# Tuning a nanobody against a proline-rich patch on lysozyme

A proline in a surface loop is the landmark of this site on lysozyme, with a phenylalanine and a second proline right after it. The binder is a 118-residue nanobody. Every structure and binding call here is computed, with no experiment behind it.

Target sequence: MKNLKDWIKKQEAFKSHPYLDTVGKLTIGWGRNIEDNGISKDEADYLFDNDFARCQRELAPFPWYVNSPQNVQDALMNMCFNLGIGRLLGFRKMIMALTAKDYTKAAIEALDSKWAEQVGQRAKDVALMMRQG

Starting nanobody: QVQLQESGGGLVQAGGSLRLSCAGSGRTDGIVLMAWFRQAPGKEREFVSSIDLFSDGTVYRDSVKGRFTIARDNAANAVYLQMNSLKPEDTAVYYCAAVDGNNGRWYWGQGTQVTVSS

Numbering runs sequentially along each chain rather than following an antibody scheme. At the start, the target's Pro61 touches binder residues Leu33, Phe47, Ser50, Val59 and Trp106. Its neighbour Phe62 meets binder Leu33, Val99 and Trp106, while Pro63 meets binder Asp52 and Val59. Binder Ser50 also hydrogen-bonds to the Pro61 backbone, and binder Asn102 to target Arg92.

Each candidate is built on the working design, meaning the best so far, and compared with it. Mutations always refer to the binder.

## D52N

Should D52N be adopted, the target is predicted to be held far more weakly. Asp52 in CDR2 rests against target Pro63, and with asparagine there is no reliable docked structure. The swap keeps the size and removes the charge. The carboxylate may help shape CDR2, but a contact with proline doesn't explain so large a loss.

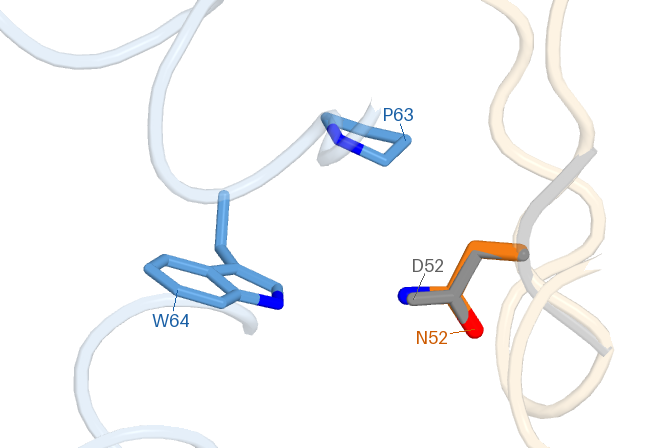
D52N on the earlier pose near target Pro63 and Trp64, with the old side chain gray, the new one orange and target residues blue. Only one of the repeated predictions is pictured each time, with dashes for its possible hydrogen bonds; the text counts only contacts that most of the models share.

## S50G+S55D

The predicted call on S50G+S55D is much reduced binding, with no dependable pose. In CDR2, Ser50 both packs and hydrogen-bonds at target Pro61, whereas Ser55 only grazes target Thr99. Losing the Ser50 side chain is the natural suspect, though the new charge at 55 could contribute.

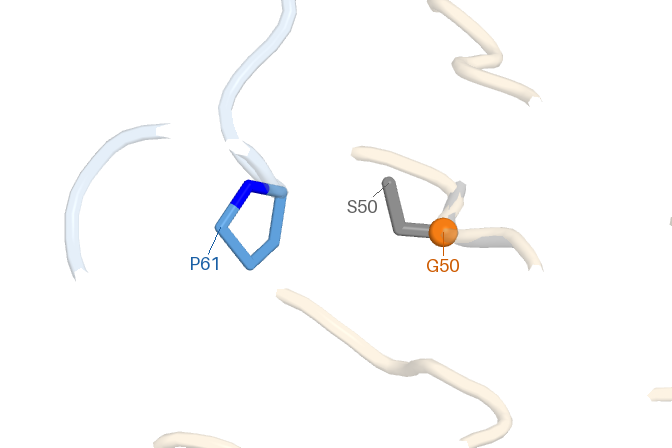
S50G on the earlier pose beside target Pro61.

## L33E+T58Y

In the model, L33E+T58Y appears to compromise binding severely, and no convincing complex forms. Leu33 in CDR1 lies against target Pro61 and Phe62, which offer glutamate nothing to offset the cost of burying a charge. Tyrosine also adds bulk where CDR2's Thr58 just brushed target Pro63, so either mutation could be responsible.

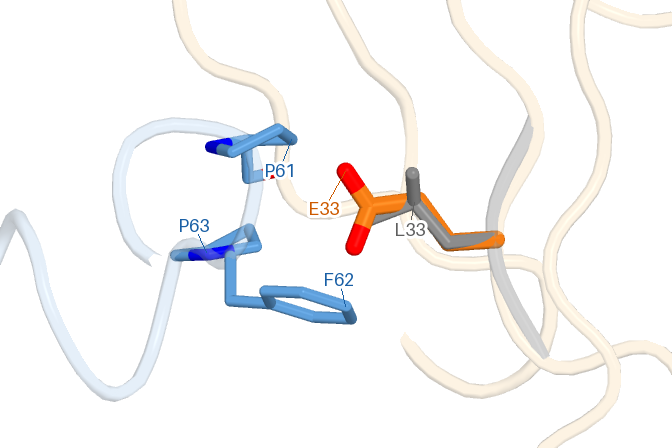
L33E on the earlier pose with target Pro61, Phe62 and Pro63.

## D52S

The D52S change sharply decreases the binder's predicted affinity. The contact with target Pro63 gives way to an uncertain pose. Neither a small hydroxyl nor a similar-sized amide replaces Asp52, which suggests that polarity alone is insufficient in this binding mode.

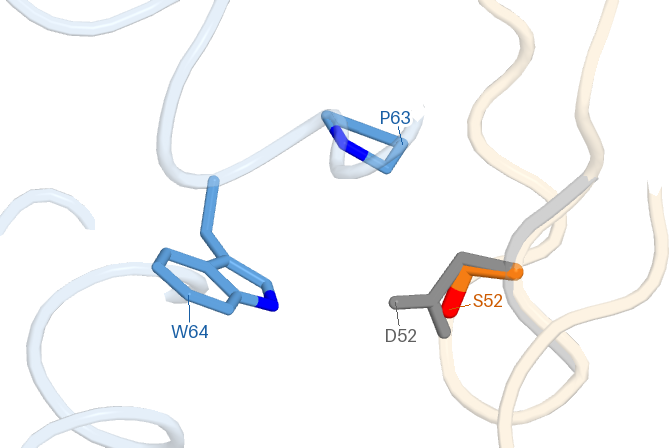
D52S on the earlier pose near target Pro63 and Trp64.

## D52L+V59D

If D52L+V59D is tested, it is expected to come out about level with the working design. However, the nanobody docks differently. Leu52 packs against target Ala53 and Arg57 instead of Pro63. Position 59, which covered target Pro61, Pro63 and Val66 as valine, only skims Arg57 and Pro61 as aspartate.

A tie in another pose doesn't show that the original interface tolerates either mutation, and neither is kept.

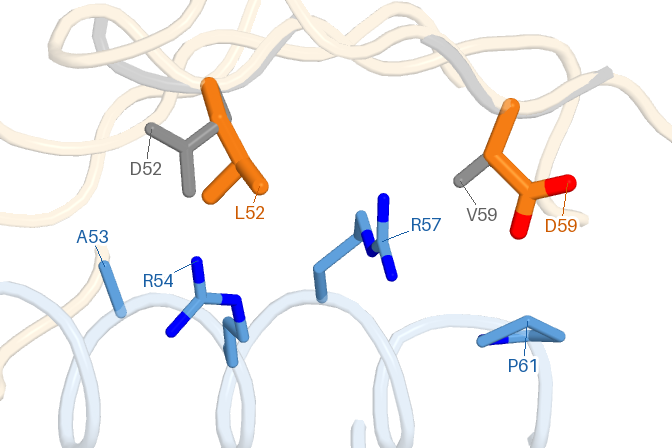
D52L+V59D with target Ala53, Arg54, Arg57 and Pro61, the old binder laid onto the new pose.

## S50E

With S50E adopted, the predicted hold on the target is much weaker, and the docking becomes unreliable. Serine fits against target Pro61 and can donate a hydrogen bond to its backbone carbonyl. Charged glutamate is longer and cannot donate that bond, so it probably fails on both fit and chemistry.

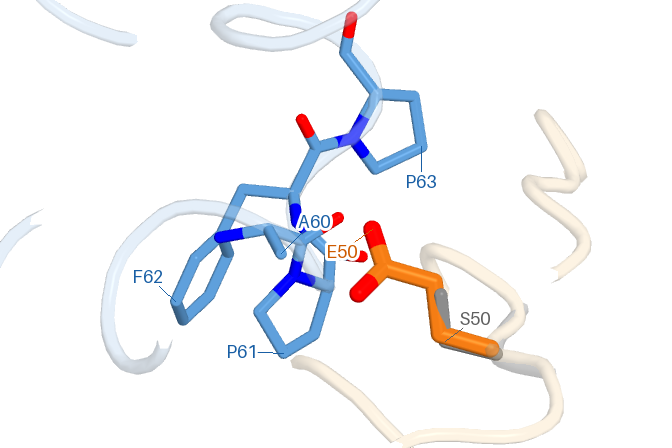
S50E on the earlier pose with target Ala60 through Pro63.

## V59L

For V59L, the prediction is a large drop in binding, without a trustworthy pose. Val59 in CDR2 nestles among target Pro61, Pro63 and Val66. Leucine is also hydrophobic, but it is longer and branches farther from the backbone. Shape seems to matter here even in a conservative swap.

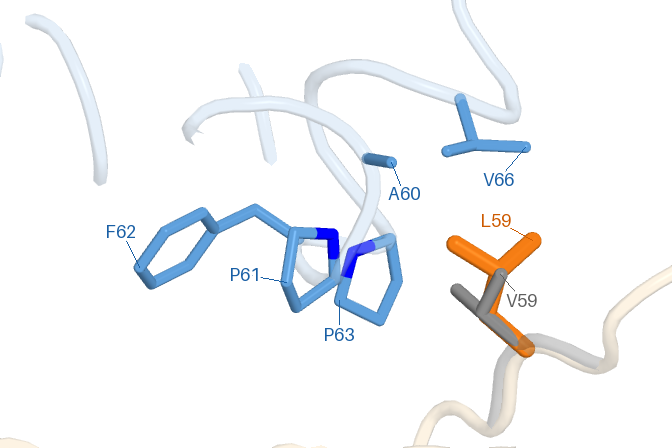
V59L on the earlier pose with target Ala60 through Pro63 and Val66.

## L33K+S55R

Computationally, L33K+S55R appears to damage binding badly, leaving no settled pose. Lysine brings a positive charge to Leu33's nonpolar seat on target Pro61 and Phe62, a plausible mismatch. Arginine also replaces the light touch of Ser55 on target Thr99, so the blame can't be assigned.

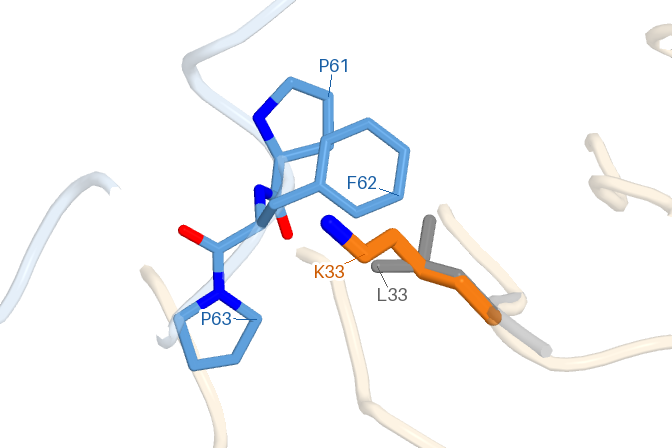
L33K on the earlier pose with target Pro61, Phe62 and Pro63.

## L33F+V99F

Within the binder, L33F+V99F greatly lowers modelled affinity, and no credible pose emerges. Leu33 and CDR3's Val99 both touch target Phe62. Two new rings keep the surface hydrophobic but may overfill the space around it. Whether either would fit alone remains open.

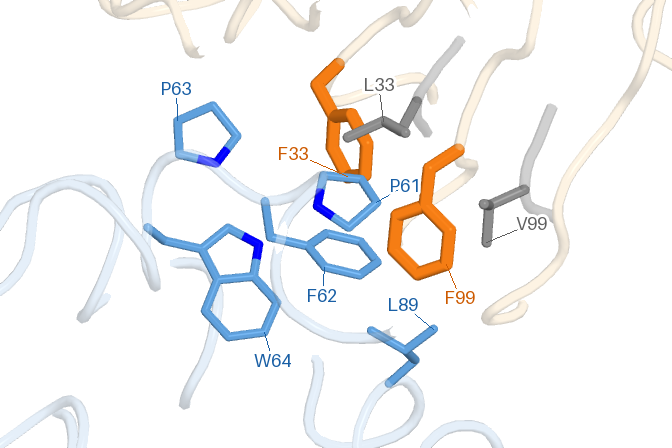
L33F+V99F with target Pro61 through Trp64 and Leu89.

## L33R

L33R is expected to finish far behind the working design. This time Leu33 changes alone, and that suffices to lose a well-defined complex. A long, charged side chain appears poorly suited to target Pro61 and Phe62, consistent with the glutamate and lysine candidates.

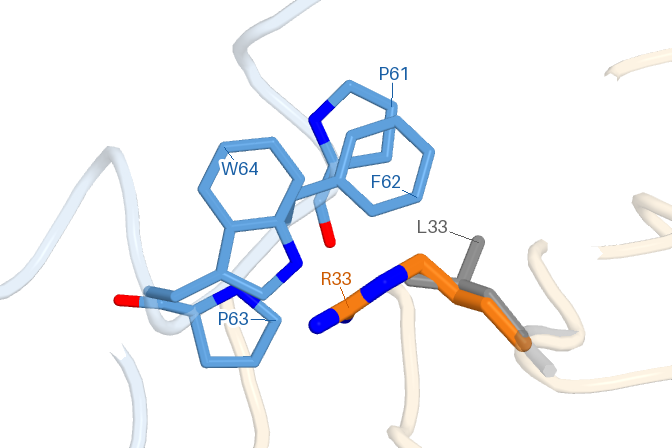
L33R on the earlier pose with target Pro61 through Trp64.

## S55R

Should S55R go in, the target is predicted to be held more weakly. The nanobody shifts to another pose, where Arg55 glances off target Asn50 rather than Thr99. Even a marginal position can influence docking, though these faint contacts don't reveal how. The working design is still the starting sequence.

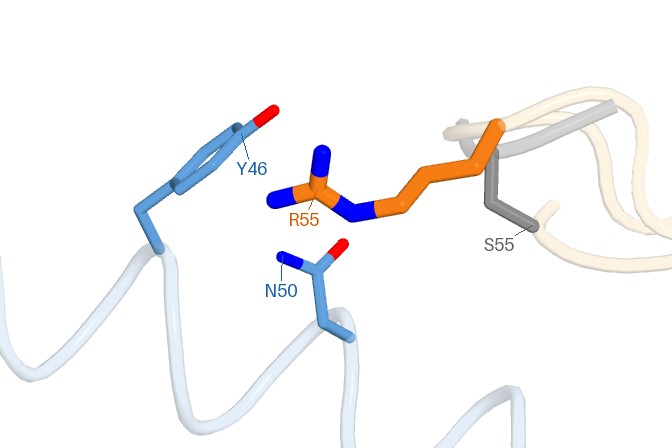
S55R with target Tyr46 and Asn50, the old binder laid onto the new pose.

## T58A+G104T

The predicted call on T58A+G104T is enhanced binding. Gly104 in CDR3 hardly reached target Gly86 and Leu89, but threonine hydrogen-bonds to the Gly86 backbone and packs against Leu89. Ala58 brushes target Pro63 just as threonine did.

Elsewhere, binder Phe54 gains packing on target Thr99 and the backbone of binder Gly101 bonds to target Arg92, while binder Val99 loosens from target Phe62. Thr104 offers an appealing explanation, but neither mutation is isolated. Both enter the working design.

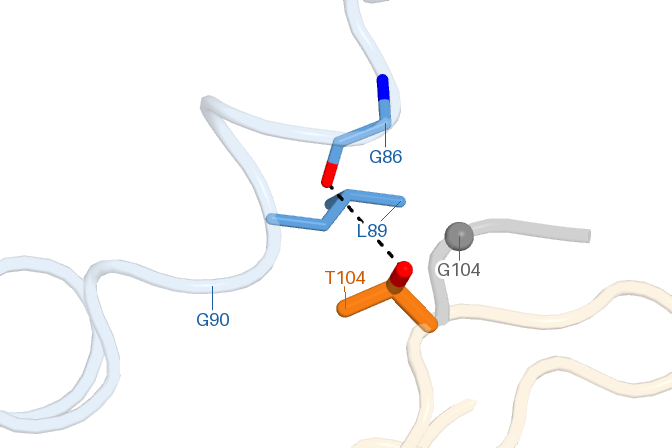
G104T with target Gly86, Leu89 and Gly90.

## D52H+V59W

D52H+V59W appears to undermine binding heavily in the model, which finds no reliable pose. Asp52 sits against target Pro63, and Val59 at this point touches Pro63 and Val66. Rings at both positions probably crowd that surface, and histidine also gives up the carboxylate.

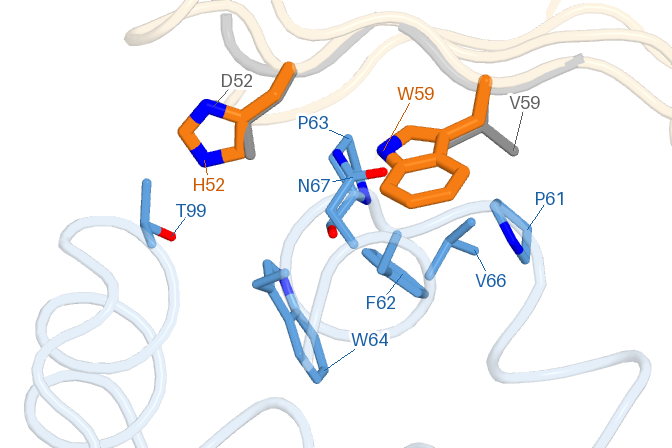
D52H+V59W on the earlier pose with target Pro61 through Trp64, Val66, Asn67 and Thr99.

## N102D+T104G

The N102D+T104G change increases predicted affinity. In CDR3, Asn102's hydrogen bond to target Arg92 becomes a salt bridge from Asp102. Restoring Gly104 surrenders the hydrogen bond to target Gly86 and the packing on Leu89, and binder Trp106 stops packing on target Phe62.

Pairing a carboxylate with arginine plausibly outweighs those losses, although the two mutations aren't separated. Thr104 is evidently dispensable in this combination. The working design now carries T58A+N102D.

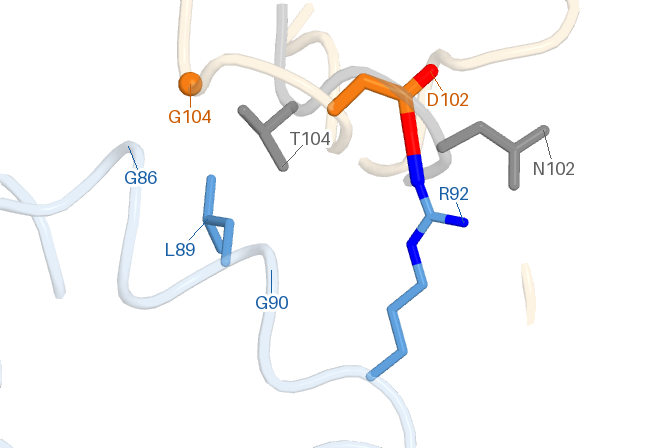
N102D+T104G with target Gly86, Leu89, Gly90 and Arg92.

## V99I

If V99I is tested, the prediction puts it ahead of the working design. Val99 now makes only slight contact with target Phe62 and Leu89, whereas isoleucine packs against both. It keeps valine's branching and adds a single carbon, apparently enough to close a small hydrophobic gap. The gain belongs to this mutation alone, and it is carried forward.

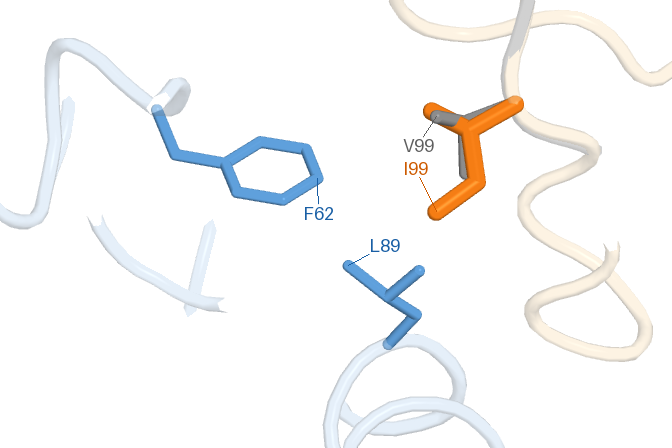
V99I with target Phe62 and Leu89.

## V59L+G104K

With V59L+G104K adopted, the modelled grip on the target is far weaker. Leu59 still meets target Pro63 and Val66 but loses Pro61. Lys104 packs against target Ile85 and Gly86, which glycine only skimmed, and binder Ser55 gains packing and a hydrogen bond at target Thr99.

New contacts clearly don't guarantee a better design. V59L is the likelier culprit given its earlier solo result, but lysine may share the blame.

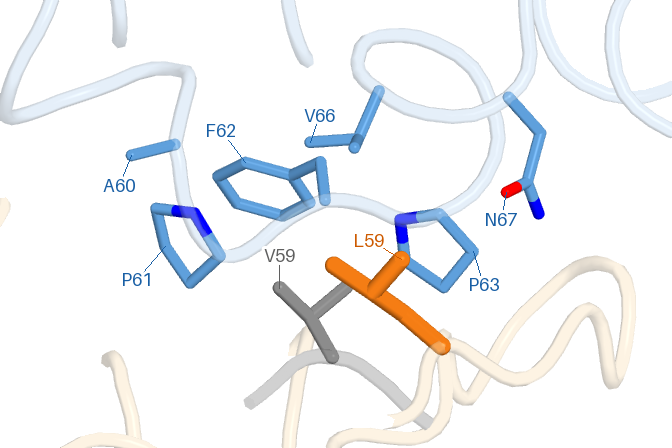
V59L with target Ala60 through Pro63, Val66 and Asn67.

## N103D+G104L

For N103D+G104L, the predicted call is reduced binding. CDR3's Asn103 grazed target Gly86, while aspartate finds no steady partner. Leu104 packs against target Leu89, but binder Ile99 loses that same residue and binder Val59 loses target Pro61. The new leucine may be displacing useful packing, though the effect of Asp103 can't be separated out.

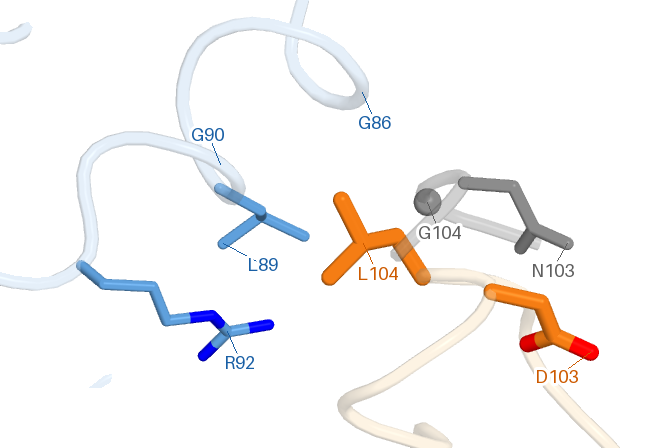
N103D+G104L with target Gly86, Leu89, Gly90 and Arg92.

## What this target wants from a binder

The best design overall carries T58A+V99I+N102D. It ranks far above the start in predicted binding, with a confidently modelled interface.

Final nanobody: QVQLQESGGGLVQAGGSLRLSCAGSGRTDGIVLMAWFRQAPGKEREFVSSIDLFSDGAVYRDSVKGRFTIARDNAANAVYLQMNSLKPEDTAVYYCAAIDGDNGRWYWGQGTQVTVSS

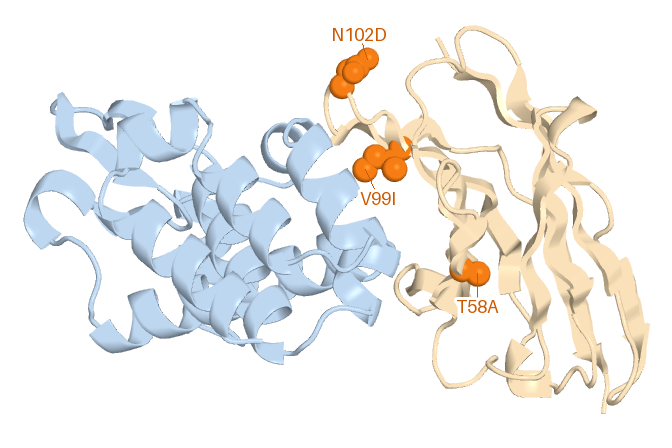
The final complex, with the target pale blue, the binder pale orange and side chains that differ from the start as orange spheres.

The predictions favor a closely fitted, mostly nonpolar cradle for target Pro61, Phe62 and Pro63. On the binder, that means aliphatic Leu33, compact Val59 and Ser50, whose small hydroxyl reaches the Pro61 backbone. Aromatic Phe47 and Trp106 also cover Pro61, though neither is varied here. Asp52 is preferred beside Pro63 in this pose, for reasons its contacts leave unclear.

In CDR3, the predictions favor isoleucine at 99 to span target Phe62 and Leu89, and aspartate at 102 to pair with target Arg92. Glycine suffices at 104, and threonine there also appears in an improved candidate. Ala58 is retained without evidence of a benefit of its own.

The modelled results argue against charge at binder positions 33 and 50, larger side chains at 59, arginine at 55, and phenylalanines at 33 and 99 together. Lysine or leucine at 104 also warrants caution, although each is seen only alongside another mutation. Overall, the predictions favor preserving the fit around the prolines and making small, chemically matched changes next to it.